# Design review of a nanobody against glutaredoxin

The target is glutaredoxin: MTTTTLEKIQLQIAENPILLYMKGSPKLPSCGFSAQAVQALSACGERFAYVDILQNPDIRAELPKYANWPTFPQLWVDGELVGGCDIVIEMYQRGELQQLIKETADKYRSQPAEQQ

The starting nanobody, numbered sequentially along its chain: QVQLQESGGGLVQAGGSLRLSCATSTHLGRLSVMAWFRQAPGKEREFVAVLRWRGGSTDYANSVKNRFTISRDNAKNTVYLQMNSLKPEDTAVYYCAAGRYGGGYNVPGGNYNWGQGTQVTVSS

Here is the predicted structure of the unmutated complex.
């Protein structure tokens, strides 16, 4: 049985509490919008996952439809779309992104089912 | 690589309960996520529930929230789906799926492993 692209997206969003879909990687962003978004997200000081949609053309084609959001980057937090570059930057400038990211990271660190 | 085996499906009256099991061939601690999906006849497979290994948090589709519970038993390498207050629209083949090491920095289009499915039929 193969995983559809939609199922892959759903599983990625579920398994990664802080997930950035971007062009390129955090070390080598491939567009200015992805570079700005990842810079703001990185400045929040918590670990996050990313998907380089240039290396994942199936996800690049399908995620805009699933999200009802046509552009990249896309920041997903705790299973919900936060937004693209402009929203991420605006939230960072207001201190709202830092609070959201810290609260999310704390939530997943403090879960009692984290066992050895 | 990870082998998954669902069990516990069957026929049940509306309002009833079932517990599905998903046994894995590997220690649960090596998994990033375990999820349940379902497919009704003529429909696309849809998300039901997920258990994130890191932190142990869960999430559910709105249609099953507060009726279904995903849980785990590490000693048995098994994940469960407790389904309460069942409705005819819950009739489907239920599949478990697993991912490994998905929470890193790069999450490429992954290989998710799937079980063969177990039939749940809810009669009115």
């Amino acid at each position: 049985m193969t995983t559809t692209t939609l199922e892959k997206i759903q599983l990625q969003i579920a398994e990664n509490p802080i997930l950035l879909y971007m062009k390129g990687s955090p070390k080598l962003p491939s567009c200015g919008f992805s570079a700005q978004a990842v810079q703001a997200l990185s400045a929040c000081g918590e670990r996050f996952a990313y998907v380089d949609i240039l290396q994942n053309p199936d996800i690049r084609a399908e995620l805009p439809k699933y999200a009802n959001w046509p552009t990249f980057p896309q920041l997903w937090v705790d299973g919900e779309l936060v937004g693209g570059c402009d929203i991420v930057i605006e939230m960072y400038q207001r201190g709202e992104l830092q609070q959201l990211i810290k609260e999310t990271a704390d939530k997943y660190r403090s879960q009692p089912a984290e066992q050895q | 690589q990870v082998q998954l085996q669902e069990s516990g499906g069957g026929l049940v009256q509306a309002g009833g309960s079932l517990r599905l099991s998903c046994a894995t061939s590997t220690h649960l601690g090596r998994l990033s996520v375990m999820a349940w999906f379902r497919q009704a006849p003529g429909k696309e497979r849809e998300f039901v529930a997920v258990l994130r290994w890191r932190g142990g948090s869960t999430d559910y589709a709105n249609s099953v929230k507060n009726r279904f519970t995903i849980s785990r038993d590490n000693a048995k390498n098994t994940v469960y789906l407790q389904m309460n207050s069942l409705k005819p629209e819950d009739t489907a083949v239920y599949y478990c799926a697993a991912g490994r090491y998905g929470g890193g920095y790069n999450v490429p289009g992954g290989n998710y492993n799937w079980g063969q499915g177990t039939q749940v039929t809810v009669s009115s």

Every structure and binding outcome here is a computational estimate, and none has been measured.

## CDR1, CDR2 and the edge of the target strand

Step 1 changes R to E at position 52 and G to Y at position 55, both in the binder's CDR2. R52 hydrogen-bonds to the backbone of target A14 and lies against target A14 and Y108, while G55 only grazes the target's C-terminal region. The pair is predicted to bind far worse, so the starting design remains the template, the best design so far. No reliable pose emerges. Charge reversal near target E15 or the added bulk could be responsible.

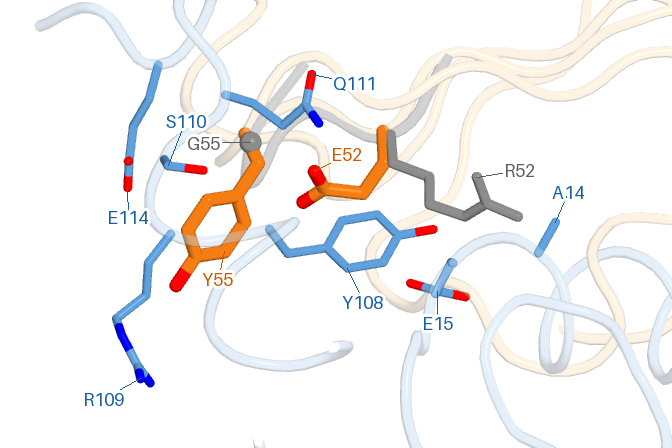
R to E at position 52 and G to Y at position 55, overlaid on the earlier pose near target A14, E15 and Y108, with old side chains gray, new ones orange and target residues blue. Throughout, dashed lines are the polar contacts of just the one model drawn; the text counts only contacts that most of the models share.

Step 2 combines S to N at position 32 with G to P at position 109. In CDR1, S32 hydrogen-bonds to target E15; in CDR3, G109 brushes target K8, Q12 and N56. This is expected to reduce affinity. The pose is uncertain, leaving a disturbed hydrogen bond and a stiffened loop both plausible.

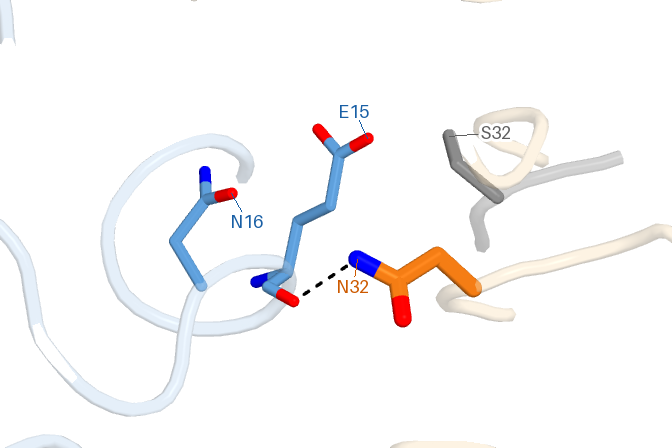
S to N at position 32, beside target E15 and N16.

Step 3 again makes S to N at position 32, the partner of target E15, now with A to S at position 35, where alanine lightly meets target L11. The variant is a much poorer predicted binder and cannot be placed with confidence. Suspicion falls on the shared N32, although it is never tested alone.

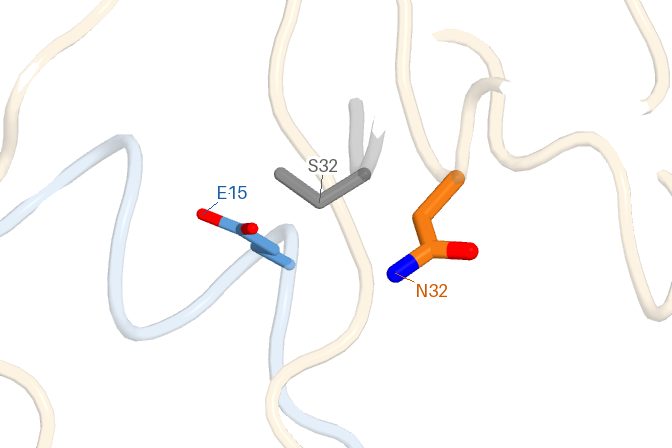
S to N at position 32, with target E15.

Step 4 substitutes Y to F at position 105 in CDR3. The tyrosine rests on target R47 and Y50 and forms a backbone hydrogen bond with that Y50, a strand residue. Predicted binding is essentially unchanged, and the template stays. F105 contacts target F48 and Y50, suggesting that the hydroxyl is dispensable.

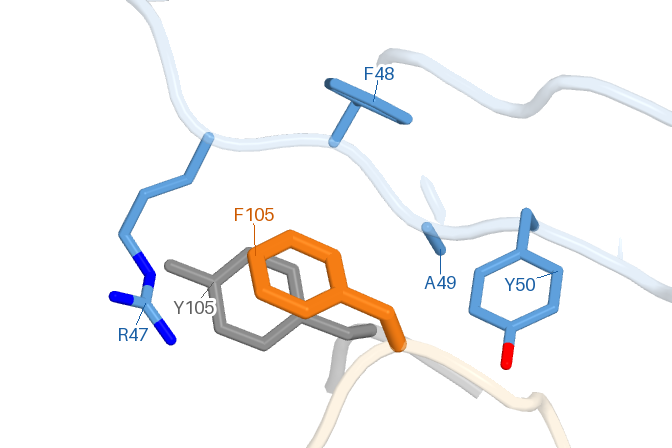
Y to F at position 105, near target R47, F48 and Y50.

Step 5 changes A to Q at position 35, which has only marginal contact with target L11. The substitution is computed to be strongly unfavorable. There is no dependable pose, but glutamine may simply be too large for the space.

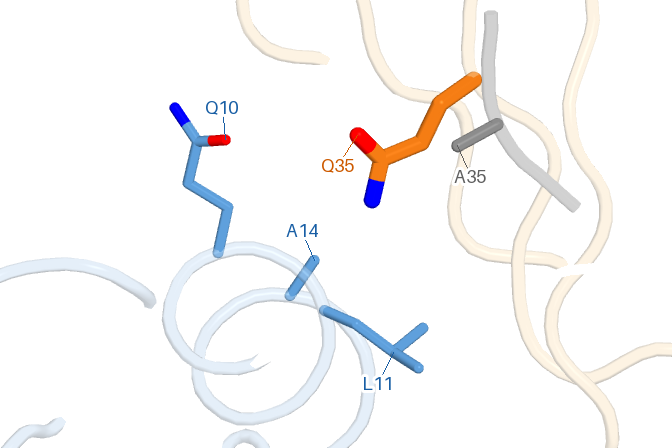
A to Q at position 35, facing target Q10, L11 and A14.

## CDR3 along the target strand

Step 6 makes H to R at position 27 and P to G at position 108. In CDR1, H27 has no lasting target contact, and in CDR3, P108 skims target Q12 and N56. The pair is expected to enhance affinity greatly and becomes the template. R27 stays free of the target, G108 also grazes target Y50 and V51, and neighboring V107 gains packing on target N16 and A49. Binder R45 adds packing on target E7. Glycine may let the loop settle against the strand, though neither substitution is isolated.

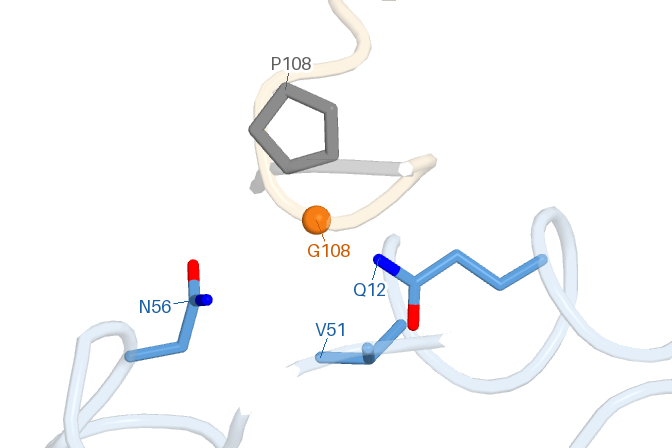
P to G at position 108, near target Q12, V51 and N56.

Step 7 substitutes N to A at position 106, where asparagine leans on target Y50. The result is a far poorer predicted binder. Alanine keeps that contact, but binder V107 loses its backbone hydrogen bond to target Q12 and its packing on target N16 and A49. Asparagine probably helps hold its neighbor in place.

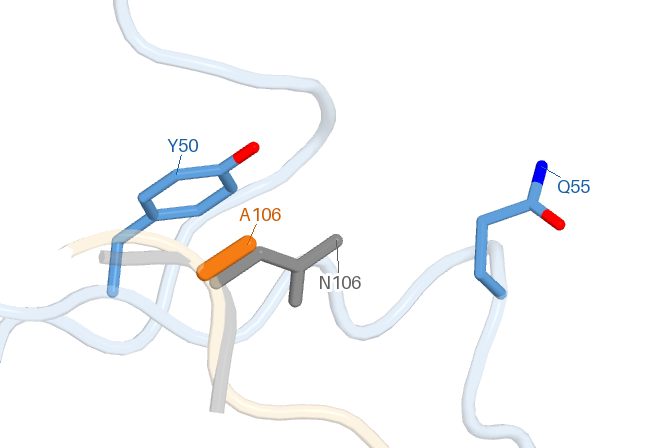
N to A at position 106, with target Y50 and Q55.

Step 8 pairs G to P at position 108 with G to D at position 110. G108 lightly contacts target Q12, Y50, V51 and N56, while G110 has no regular partner. This design is predicted to bind much worse. Neither new residue holds a target contact, and binder V107 loses the same interactions as in step 7. That fits proline constraining the loop, although aspartate may contribute.

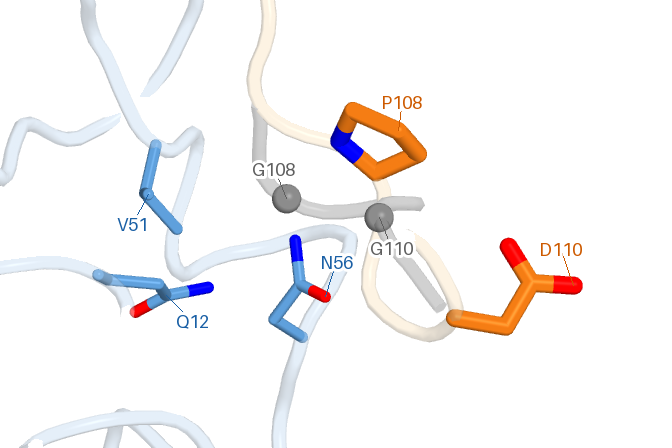
G to P at position 108 and G to D at position 110, with target Q12, V51 and N56.

Step 9 changes V to P at position 107. The valine sits against target N16 and A49, and its backbone hydrogen-bonds to target Q12 and Y50. Proline is expected to reduce affinity sharply, and no trustworthy pose results. Lacking an amide hydrogen, it probably disrupts pairing with the strand.

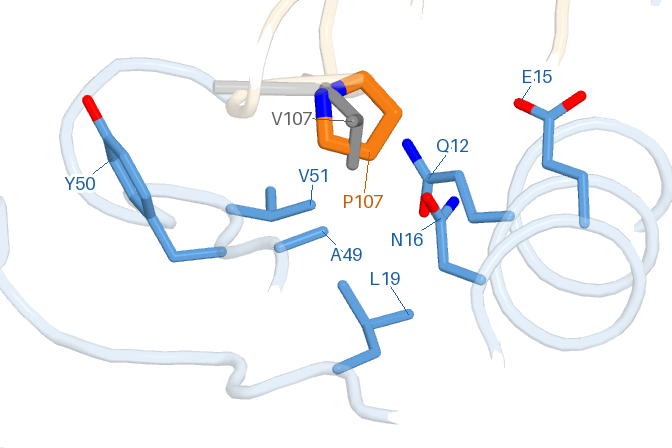
V to P at position 107, among target Q12, N16, A49 and Y50.

Step 10 makes Y to M at position 105, replacing the ring that lies on target R47 and Y50. The substitution is computed to be favorable and is carried forward. M105 packs against target F48 and Y50 and keeps the backbone bond, while binder S57 gains a hydrogen bond to target Y108. Phenylalanine reaches the same residues without that backbone bond, so a flexible chain may better reconcile packing with strand pairing.

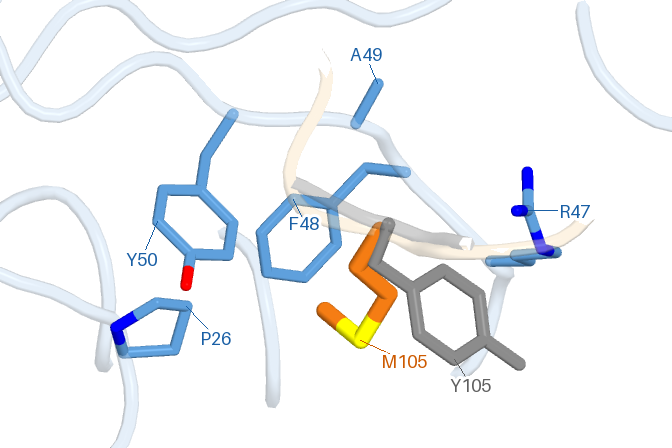
Y to M at position 105, near target P26, F48 and Y50.

Step 11 combines G to E at position 103 with N to Y at position 106. The G103 backbone hydrogen-bonds to target R47, and N106 touches target Y50. Together they are predicted to bind far worse. E103 loses steady contact, whereas Y106 spreads over target Y50, V51 and D52 and hydrogen-bonds to target N56. The lost R47 bond or an altered loop shape may outweigh these additions.

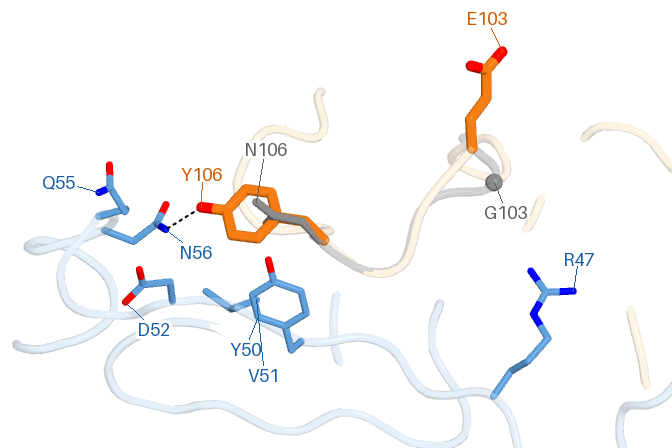
N to Y at position 106 and G to E at position 103, with target R47, Y50, D52 and N56.

Step 12 makes M to Y at position 105 and G to A at position 108. M105 rests on target F48 and Y50, and G108 skims target V51 and nearby residues. The variant is a poorer predicted binder. Y105 returns to target R47 and Y50, and A108 packs against target V51. Undoing step 10 could explain the decline, so alanine's own effect is unclear.

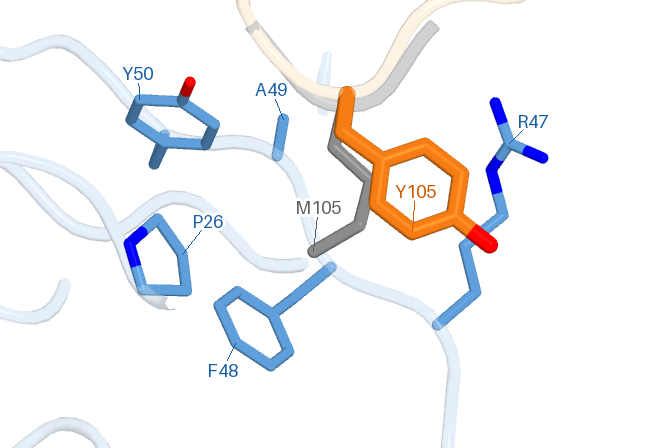
M to Y at position 105, beside target R47, F48 and Y50.

Step 13 substitutes G to P at position 104, which just reaches target R47. This is computed to be highly unfavorable. Proline makes the same faint contact, so the contacts offer no explanation; the loop may need a backbone shape open to glycine.

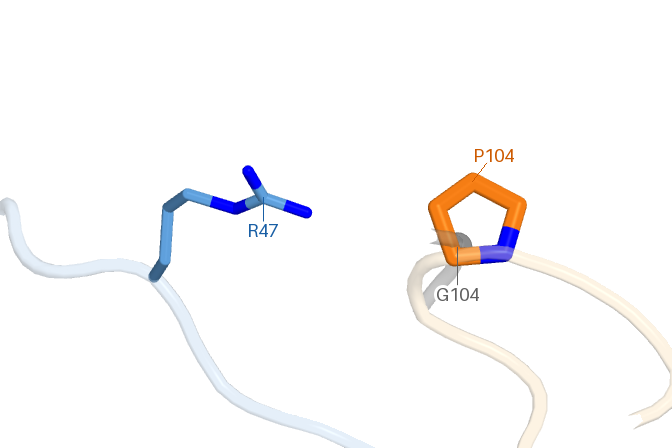
G to P at position 104, next to target R47.

Step 14 changes V to R at position 107, where valine meets target N16 and A49 and pairs with the backbone of target Y50. Arginine is expected to reduce affinity. Yet it keeps those contacts and adds a salt bridge to target E15 and a backbone hydrogen bond to target Q12. Confining a long, charged side chain may cost more than these return.

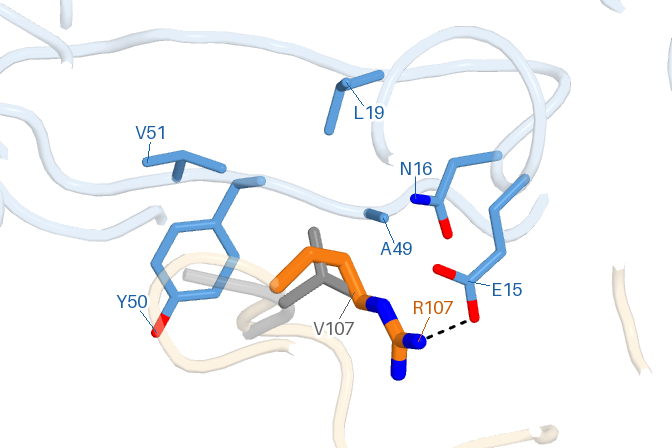
V to R at position 107, among target E15, N16, A49 and Y50.

Step 15 makes N to W at position 106, against target Y50. The design is predicted to bind much worse. Tryptophan contacts target V51 instead. Taken with the alanine and tyrosine variants, this suggests that asparagine's particular size and polarity suit the loop.

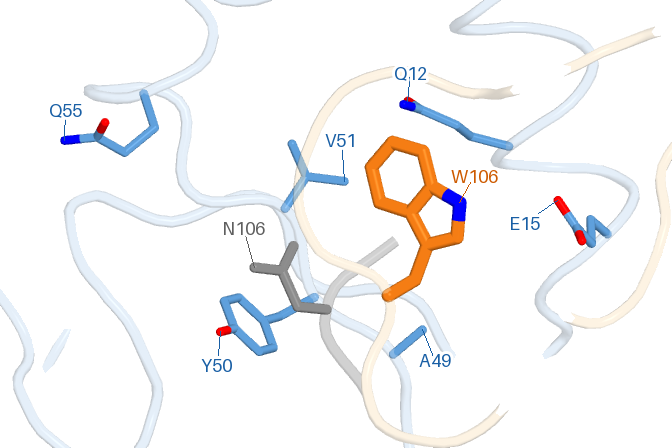
N to W at position 106, near target Y50, V51 and Q55.

## Around the target's helices

Step 16 substitutes S to K at position 57 in CDR2, where serine touches and hydrogen-bonds to target Y108. The variant is a better predicted binder and becomes the template. K57 gives up the hydrogen bond but lies against target D78 and Y108, and binder W114 gains packing on target T3. Longer reach and a positive charge near an acidic loop probably help, although no salt bridge is modelled.

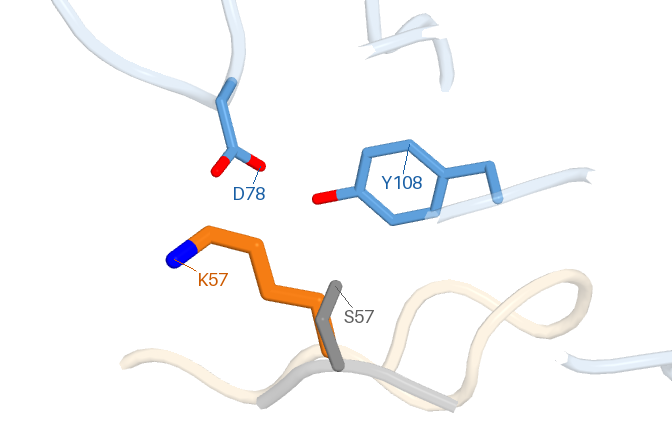
S to K at position 57, with target D78 and Y108.

Step 17 pairs R to Y at position 27 with Y to E at position 112. R27 has no stable partner, while Y112 in CDR3 covers target K8, L11 and E15 and hydrogen-bonds to E15. The pair is computed to be very unfavorable. Y27 remains unengaged, and E112 keeps only target L11. Losing the ring and placing an acid near target E15 is the likelier cause, though it is not isolated.

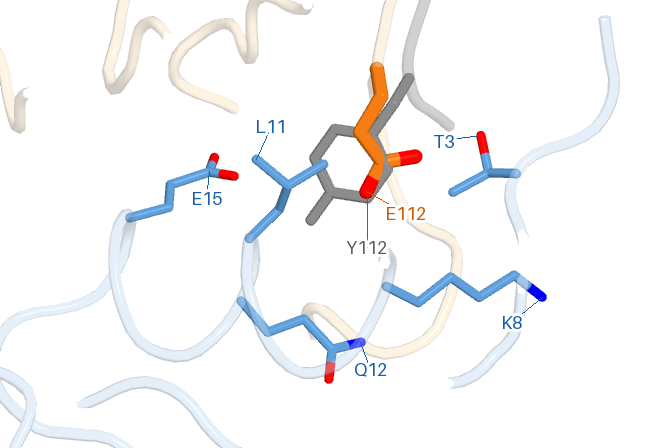
Y to E at position 112, facing target K8, L11 and E15.

Step 18 changes R to P at position 52, where arginine now rests on target E15, P17 and Y108. Expected affinity is about the same, and the template keeps arginine. P52 contacts target A14, binder V33 reaches target L11, and binder K57 trades target D78 for a salt bridge with target E80. These shifts may compensate, which suggests that step 1 reflects more than the loss of arginine.

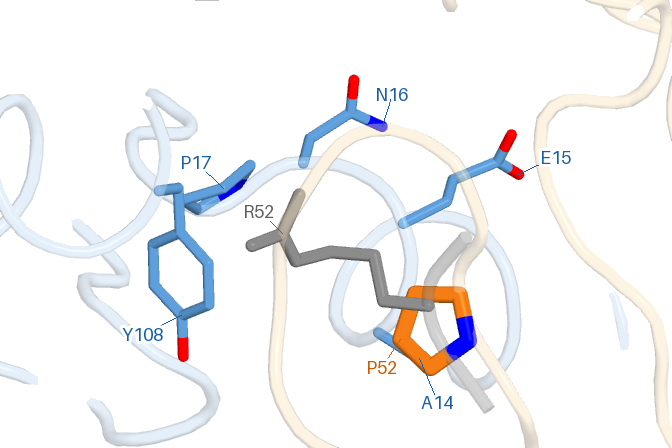
R to P at position 52, near target A14, E15, P17 and Y108.

Step 19 makes V to W at position 50 and G to R at position 108. In CDR2, V50 sits on target A14, while G108 brushes target Q12, Y50, V51 and N56. The combination is expected to reduce affinity substantially. W50 still meets target A14, R108 has no persistent contact, and binder V107 and Y112 lose packing on target N16 and K8, respectively. Bulk at either site could displace CDR3.

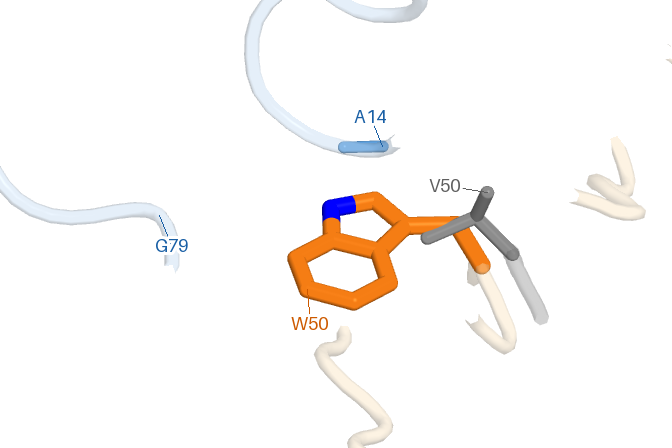
V to W at position 50, with target A14 and G79.

## The interface as a whole

The best design is the template from step 16: QVQLQESGGGLVQAGGSLRLSCATSTRLGRLSVMAWFRQAPGKEREFVAVLRWRGGKTDYANSVKNRFTISRDNAKNTVYLQMNSLKPEDTAVYYCAAGRYGGGMNVGGGNYNWGQGTQVTVSS

It carries H to R at position 27, S to K at position 57, Y to M at position 105 and P to G at position 108. It is predicted to bind far better than the start, with a confidently modelled interface.

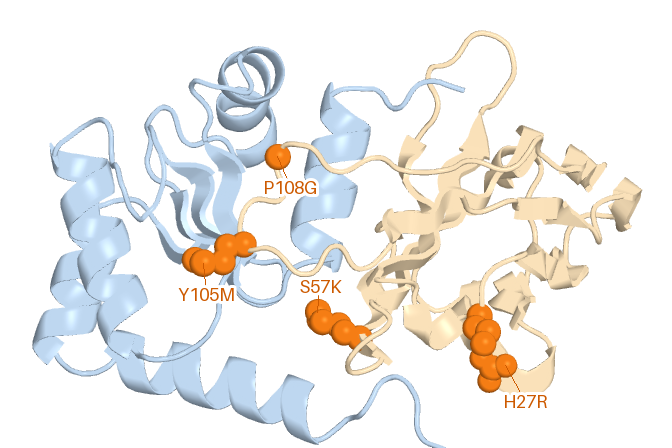
The final complex, with the target pale blue, the binder pale orange and side chains that differ from the start as orange spheres.

The predictions favor a CDR3 whose backbone pairs with target Y50 through binder positions 105 and 107. They prefer flexible, hydrophobic methionine at 105, asparagine at 106 and compact valine at 107. Glycine is favored at 104 and probably at 103 and 108, although those two change only alongside other substitutions.

On the target's N-terminal helix, the modelled interface uses aromatic Y112 and small, polar S32 of the binder to engage target E15, with a small alanine at 35 near target L11. Binder framework residues F37, R45, F47, Y95 and W114 cover that helix and the residues before it, but are untested. In CDR2, lysine is favored at 57, near target D78 and Y108, and 52 accepts arginine or proline.

The predictions argue against proline at 104 or 107, arginine at 107, glutamine at 35, and shrinking or enlarging 106. Paired substitutions also cast doubt on acids at 52 and 112. Added contacts alone do not ensure better predicted binding, and preserving the fit of CDR3 along the strand appears to matter more.